# Nanobody variants against an HxlR-type helix-turn-helix protein

The target is an HTH hxlR-type domain-containing protein from Actinomycetota.

Target sequence: MRCRSCAPLPEEVRRAADLLERRWTVSILYVSHEGAVRFNEFQQALGSIPPATLAQRLADLEKAGILERAVINARPPHVEYRLTPRGRQLRALVNALSRFAETGAGTA

Starting nanobody, numbered sequentially along the chain: QLQLVESGGGLVQAGGSMRLSCAASGSILFLTMGWHRQAPGKQRELVAAILFDRTNYDDSVKGRFTISRDNTKNTVYLQMNSLKVEDTAVYYCAREQQLMGGRIYWGQGTQVTVSS

Modelled complex:
């Protein structure tokens, strides 16, 4: 039975879901929690992600406060996309994904 | 899960060289892989680690040891040069999981003995 007077999905949950629903976002978060920080590291780990899509997803995650873009003063200088404290809170979600994938891979 | 098998250990004279190999049963492409060693009566210690092309070394081996990997063979290497008697230890290949509580998965180890 459908409840027409029920409240809609809470806005903060909707915003989090909207972020995660974009293709590649969860995969980027997975490899970020495994230590990827450079653009080419994400490209290697994800394989077939188009470069423009990767750039857009990293920008979206930066705007959402999940990653921070930092210019590292090294020789030569380079850019890193690092998990913020807020981004590290997603570790439980990434761990759950990993556990789910292990169960499915064992039965396929 | 991921299985790790070390090889290449043995007896070598001080000043000599040796290369250890660690074959993984699956892809290591985005994993943190490392070598640890345990000398008799001592705690196991990190020697070297690699994630993508980024490497990290214990100070005692810098300039003498080189960690590398071949992603097409799912294999990690430790090239050990200018070996010293104090390098004598059992060397373990390790996968350091950043997820799932940060567990370290170990190979069975390979003995390296450096004689004077």
């Amino acid at each position: 039975m459908r409840c027409r007077s029920c409240a809609p999905l809470p806005e903060e949950v909707r915003r989090a879901a909207d972020l995660l629903e974009r293709r590649w976002t969860v995969s980027i978060l997975y490899v970020s929690h495994e230590g990827a920080v450079r653009f080419n590291e994400f490209q290697q780990a994800l394989g077939s992600i188009p470069p423009a899509t990767l750039a857009q997803r990293l920008a979206d995650l930066e705007k959402a406060g999940i990653l921070e873009r930092a210019v590292i003063n090294a020789r030569p200088p380079h850019v890193e996309y690092r998990l913020t404290p807020r981004g590290r809170q997603l570790r439980a979600l990434v761990n759950a994904l990993s556990r789910f994938a292990e169960t499915g891979a064992g039965t396929a | 899960q991921l299985q790790l098998v070390e090889s290449g250990g043995g007896l070598v004279q001080a000043g000599g060289s040796m290369r250890l190999s660690c074959a993984a049963s699956g892809s290591i492409l985005f994993l943190t892989m490392g070598w640890h060693r345990q000398a008799p009566g001592k705690q196991r210690e990190l020697v070297a680690a690699i994630l993508f092309d980024r490497t990290n070394y214990d100070d005692s081996v810098k300039g003498r040891f080189t960690i590398s990997r071949d992603n097409t063979k799912n294999t990690v290497y430790l090239q050990m040069n200018s070996l010293k008697v104090e390098d004598t230890a059992v060397y373990y290949c390790a996968r350091e999981q950043q997820l799932m509580g940060g567990r370290i998965y170990w190979g069975q180890g390979t003995q390296v003995t450096v004689s004077s």

All structures, and all verdicts on whether a mutation strengthens, weakens or preserves binding, are computed rather than measured.

## The CDR2 and CDR3 contacts

Trial 1 makes F52→R, R54→N, Q97→N and L99→H in the starting nanobody. In silico, affinity falls far below that of the template, meaning the best design so far. In the template, CDR2's F52 lies against target A36, E41 and Q44, and R54 forms a salt bridge with target E41. In CDR3, Q97 only grazes the target, while L99 nestles among target Y30, H33, E34, V94 and N95. The variant cannot be placed reliably, and no single mutation can be blamed.

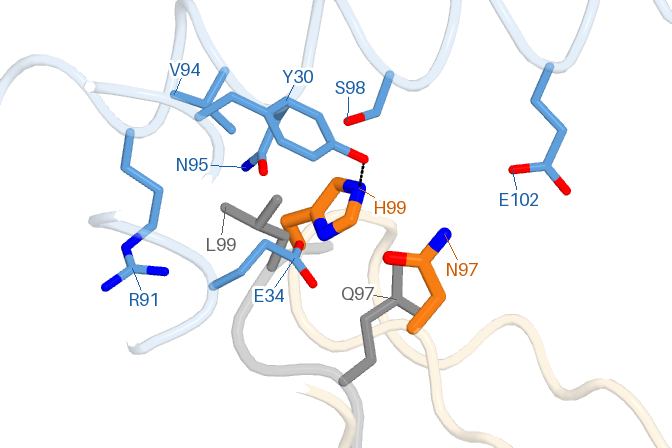
Binder L99→H and Q97→N near target Y30, E34, V94 and N95, with old side chains gray, new ones orange and target residues blue. Throughout, dashed lines are the polar contacts of just the one model drawn; the text counts only contacts that most of the models share.

Trial 2, Q98→E, brings no appreciable predicted change, so the template stays. The backbone of binder Q98 hydrogen-bonds to target E34 and R91, whereas the glutamate merely brushes target H33 and R91. The contacts do not explain why losing these bonds costs so little.

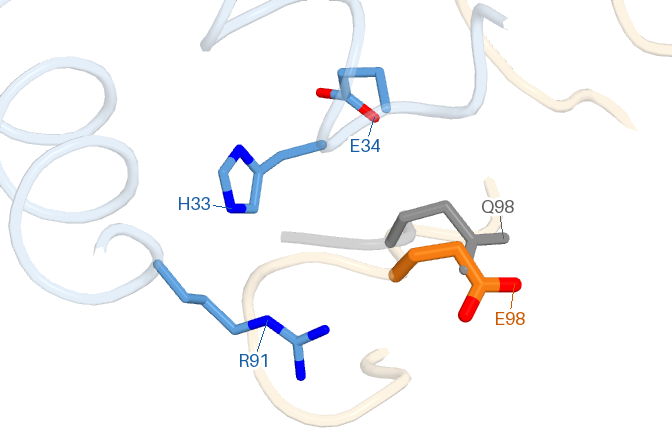
Binder Q98→E beside target H33, E34 and R91.

Trial 3 combines F30→L, F52→P, R95→N and L99→M, and the modelled interface is far less stable. Binder R95 has little contact to lose, but the other mutations remove two aromatic rings and reshape a well-surrounded leucine. Proline may also distort CDR2, though without a dependable model of the complex this is conjecture.

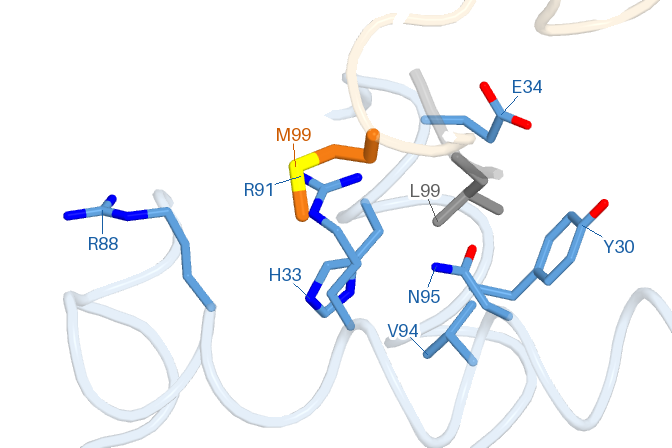
Binder L99→M, overlaid on the template's pose, among target Y30, H33, E34, V94 and N95.

## CDR1 and the surface around target V31

Trial 4 introduces L29→I, F30→M, M33→A and Q98→E, for a large loss in predicted affinity. In the template's CDR1, F30 covers target Y30, V31, E34 and A45, L29 skims target Q44 and A45, and M33 makes no lasting contact. The variant's placement is uncertain. Since Q98→E is tolerated alone, the CDR1 mutations probably contribute, through either lost packing or an altered loop.

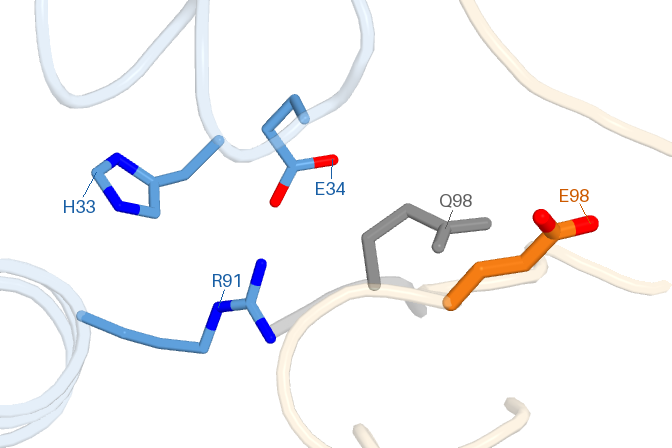
Binder Q98→E with target H33, E34 and R91.

Trial 5 makes F30→V, and computed affinity improves. Valine keeps only the contact with target A45, but binder L29 now reaches target Q44 and binder M100 reaches target E102. A compact side chain here may let the surrounding loops settle closer. This variant becomes the template.

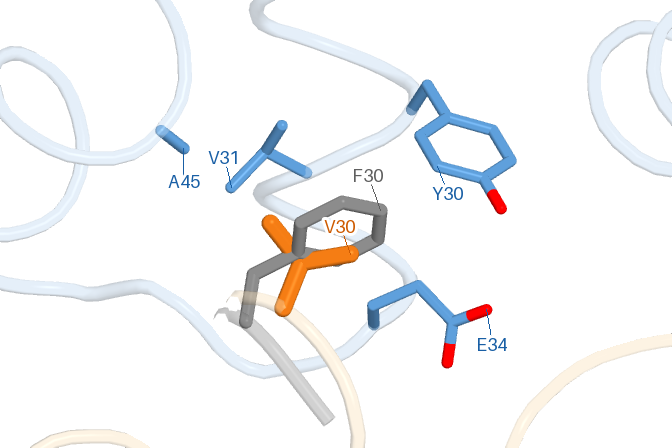
Binder F30→V facing target Y30, V31, E34 and A45.

Trial 6, with L29→S, V30→M, L51→K and Q98→E, is a large predicted regression. Binder M30 adds contacts with target Y30 and V31, and K51 hydrogen-bonds to the backbone of target E34. However, S29 lets go of target Q44, and binder L99 and M100 both lose their packing against target N95. New contacts at mutated sites can come with losses elsewhere, so read the whole interface.

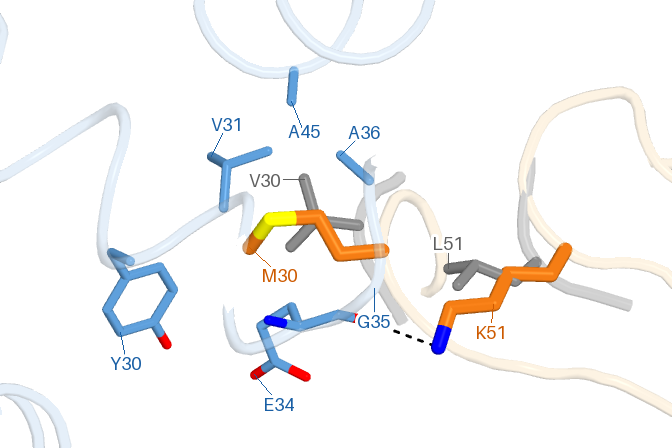
Binder V30→M and L51→K near target Y30, V31, E34, G35 and A45.

## CDR2 and its CDR1 neighbours

Trial 7 makes R54→N alone, and the interface is expected to be far less stable. Although close to the like-charged target R38, binder R54 rests against it, hydrogen-bonds to the backbone of target G35 and pairs with target E41. The variant has no trustworthy bound model, but asparagine, short and neutral, is unlikely to replace these interactions.

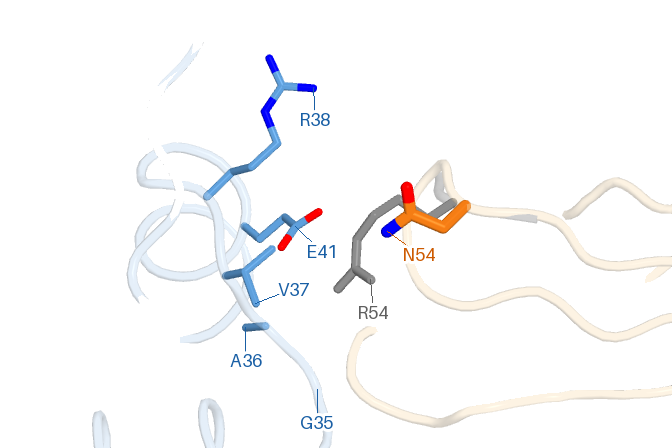
Binder R54→N beside target G35, R38 and E41.

Trial 8, T32→R, leaves predicted affinity about the same and is not kept. The threonine hardly reaches target E34, and the arginine finds no steady partner, while binder M100 slips away from target E102. A nearby acid does not guarantee a salt bridge.

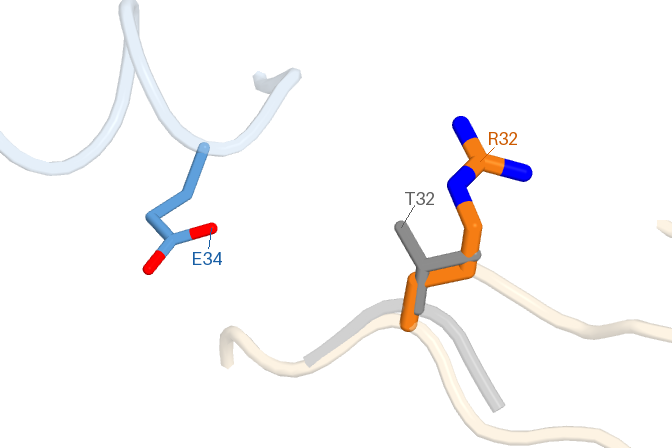
Binder T32→R near target E34.

Trial 9 makes F52→A, and affinity declines sharply in silico. In this template the ring spans target A36, E41 and A45. A methyl group presumably cannot cover that patch, and no convincing complex emerges.

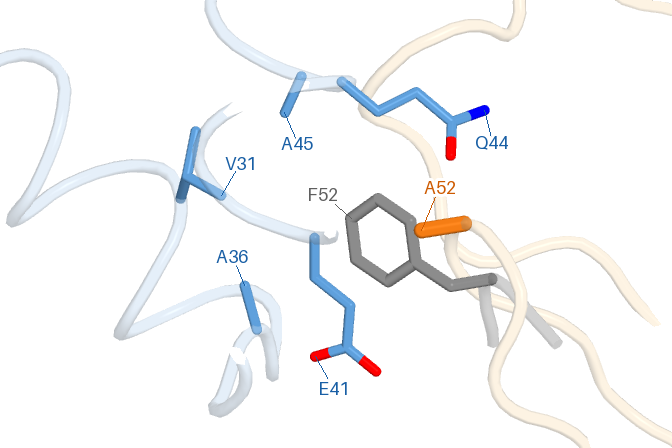
Binder F52→A facing target A36, E41, Q44 and A45.

Trial 10, F52→E, is a steep predicted step down from the template. Its binding geometry is unresolved, but replacing the ring with a carboxylate would likely both sacrifice nonpolar contact and repel target E41.

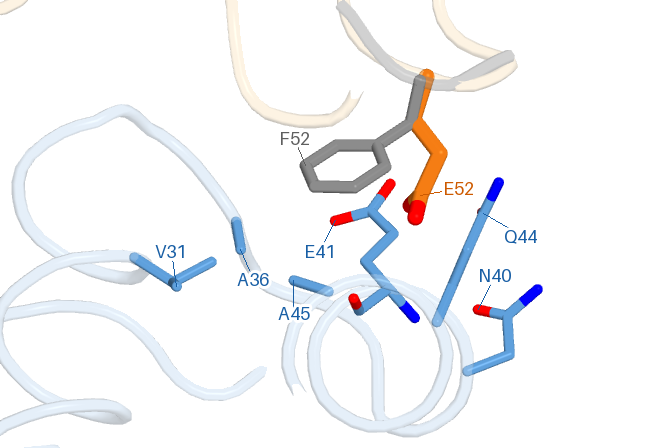
Binder F52→E, overlaid on the template's pose, near target A36, E41 and A45.

Trial 11 combines V30→Y, L31→F, T32→A and F52→Y, and the modelled interface is plausibly more stable. Binder Y30 trades target A45 for target Y30 and V31. F31 meets target E34, where leucine had no steady contact, A32 stays clear of the target, and Y52 retains the phenylalanine's partners. Elsewhere, binder L29 gains target A45, and binder L99 gains a backbone hydrogen bond to target E34 while losing target N95. Binder D53 also ends up farther from the like-charged target E41. The credit cannot be divided here, and all four mutations enter the template.

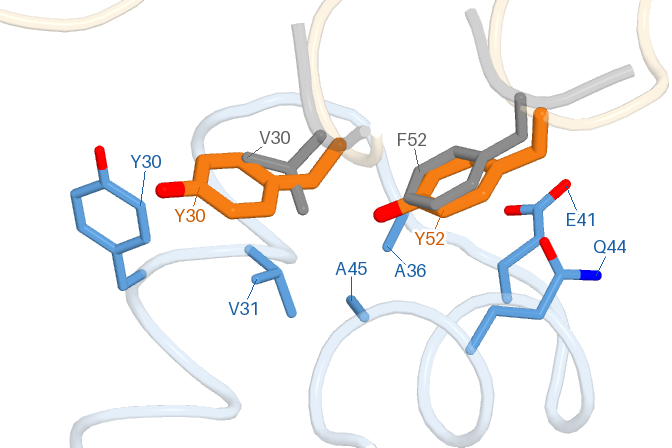
Binder F52→Y and V30→Y with target Y30, V31, A36, E41 and A45.

Trial 12, Y52→H, gives a large loss in computed affinity. Histidine still meets target A36 and E41 but no longer reaches A45. Aromatic character alone seems insufficient, perhaps because this patch needs a larger, less polar ring.

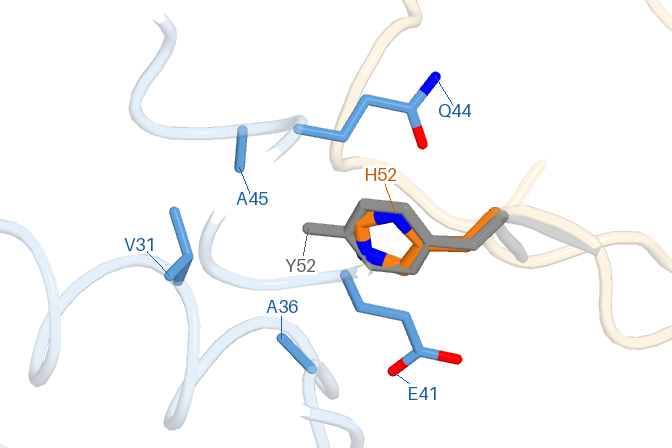
Binder Y52→H beside target A36, E41 and A45.

## CDR3 and the edges of the interface

Trial 13 makes M100→E, and predicted affinity drops far below the template's. Binder M100 lies along target N95, S98 and R99, with a backbone hydrogen bond to N95. The variant finds no well-defined position. Despite the nearby target R99, this helical surface may prefer a flexible nonpolar chain, and target E102 could repel an acid.

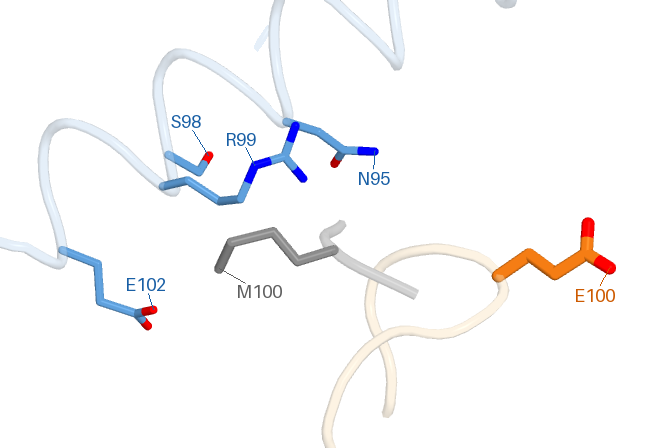
Binder M100→E, overlaid on the template's pose, along target N95, S98, R99 and E102.

Trial 14, with L29→Y, L51→K, Y52→L and E96→N, is a large computed regression. Binder E96 is peripheral, but L29 touches target Q44 and A45, L51 touches target G35, and Y52 covers target A36, E41 and A45. Several packing contacts are thus disturbed together, and no reliable structure shows which matters most.

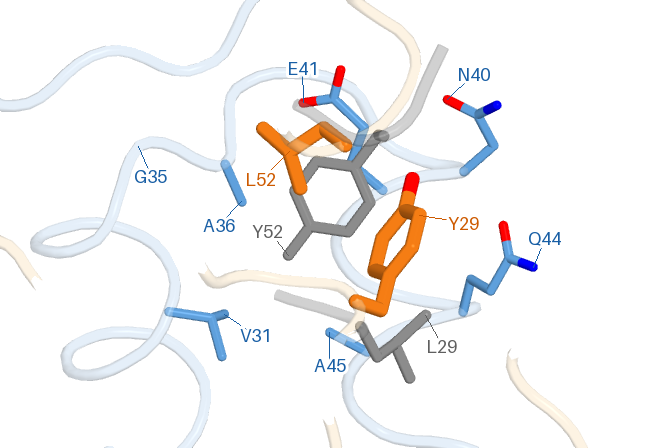
Binder Y52→L and L29→Y near target A36, E41, Q44 and A45.

Trial 15 makes D53→S, and the modelled interface is plausibly as stable as before. The aspartate only grazes target N40 and the serine only grazes target R38, suggesting that this CDR2 position contributes much less than its neighbours. The template keeps D53.

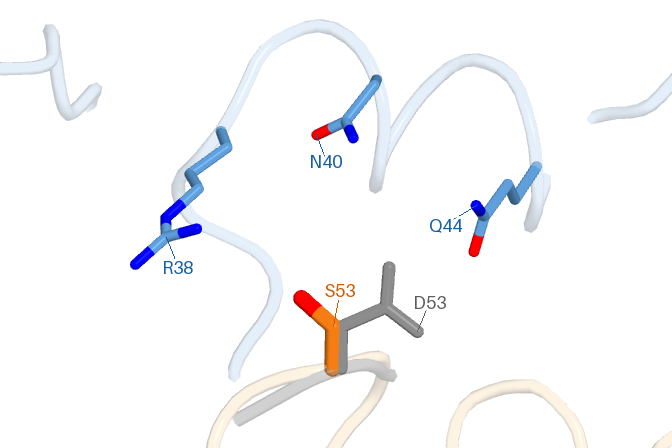
Binder D53→S near target R38, N40 and Q44.

Trial 16, Q98→K, shows essentially no change in predicted affinity and is not carried forward. Lysine preserves the backbone hydrogen bonds to target E34 and R91 and still leans on E34. With glutamate also tolerated earlier, side-chain charge appears to matter little here.

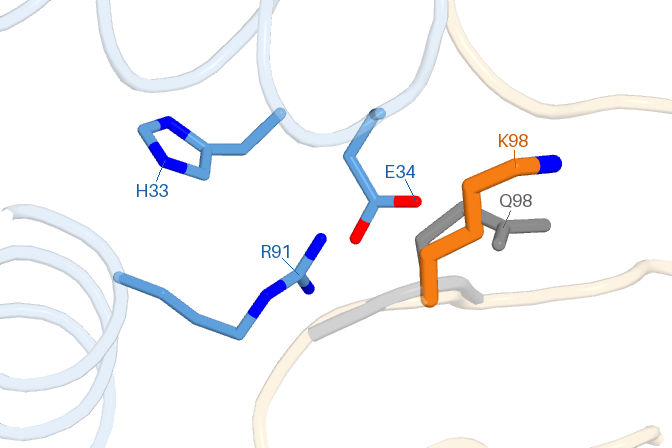
Binder Q98→K beside target H33, E34 and R91.

## The loops around target A45

Trial 17 makes Y30→V in the binder, and affinity improves in silico. Valine gives up target Y30, keeps target V31 and regains target A45, which binder L29 releases. As in trial 5, a small branched residue seems to fit better than a ring. This implies that the gain in trial 11 comes from among its other three mutations. The variant becomes the template.

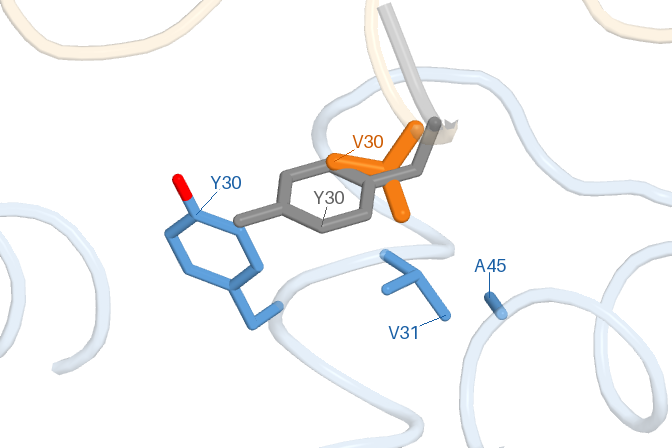
Binder Y30→V facing target Y30, V31 and A45.

Trial 18, L29→H, is predicted to be on par with the template, which stays. Leucine rests on target Q44, whereas histidine sits against target A45 and hydrogen-bonds to its backbone. The two arrangements may be a roughly even trade.

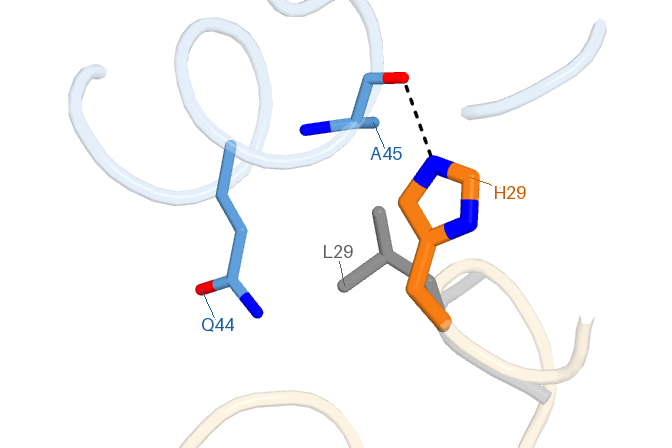
Binder L29→H beside target Q44 and A45.

Trial 19 makes Y52→R, and the computed interface is much less stable. The ring that covers target A36, E41 and A45 is gone, and no clear binding mode remains. Arginine could in principle pair with E41, but ring packing appears to count for more here than complementary charge.

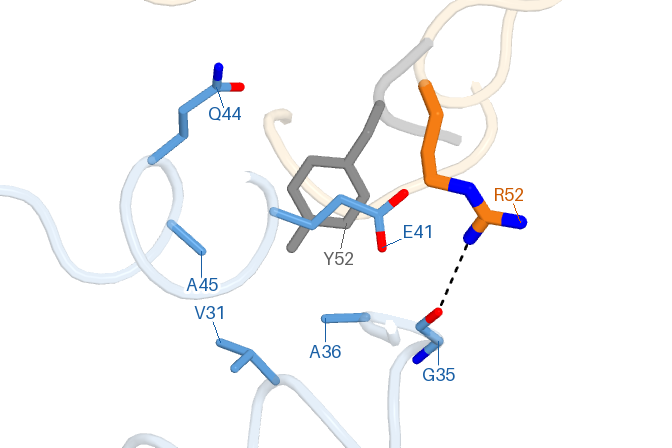
Binder Y52→R near target A36, E41, Q44 and A45.

## The whole interface

The best design is the trial 17 variant, which carries F30→V, L31→F, T32→A and F52→Y and is predicted to bind far better than the start.

Final sequence: QLQLVESGGGLVQAGGSMRLSCAASGSILVFAMGWHRQAPGKQRELVAAILYDRTNYDDSVKGRFTISRDNTKNTVYLQMNSLKVEDTAVYYCAREQQLMGGRIYWGQGTQVTVSS

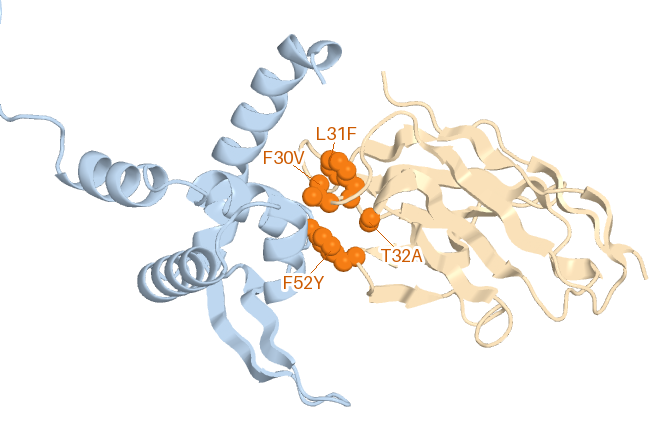
The final complex, with the target pale blue, the binder pale orange and side chains that differ from the start as orange spheres.

The predictions favor a binder anchored through CDR2. Position 52 wants tyrosine or phenylalanine over target A36, E41 and A45, and position 54 wants arginine reaching target G35 and E41. In CDR1, they favor valine over an aromatic residue at position 30, beside target V31 and A45. Binder F31 adds contact with target E34, although its benefit is never isolated.

In CDR3, the models favor methionine over glutamate at position 100, along the target helix from N95 to E102. Binder L99, against target Y30, H33, E34 and V94, looks worth keeping, though it is only ever mutated alongside other residues. Binder positions 29, 32, 53 and 98 tolerate the single mutations tried, without predicted gain.

The predictions argue against alanine, histidine or a charged residue at binder position 52, asparagine at 54 and an acid at 100. They also caution against choosing a side chain merely because it touches more of the target or opposes a nearby charge.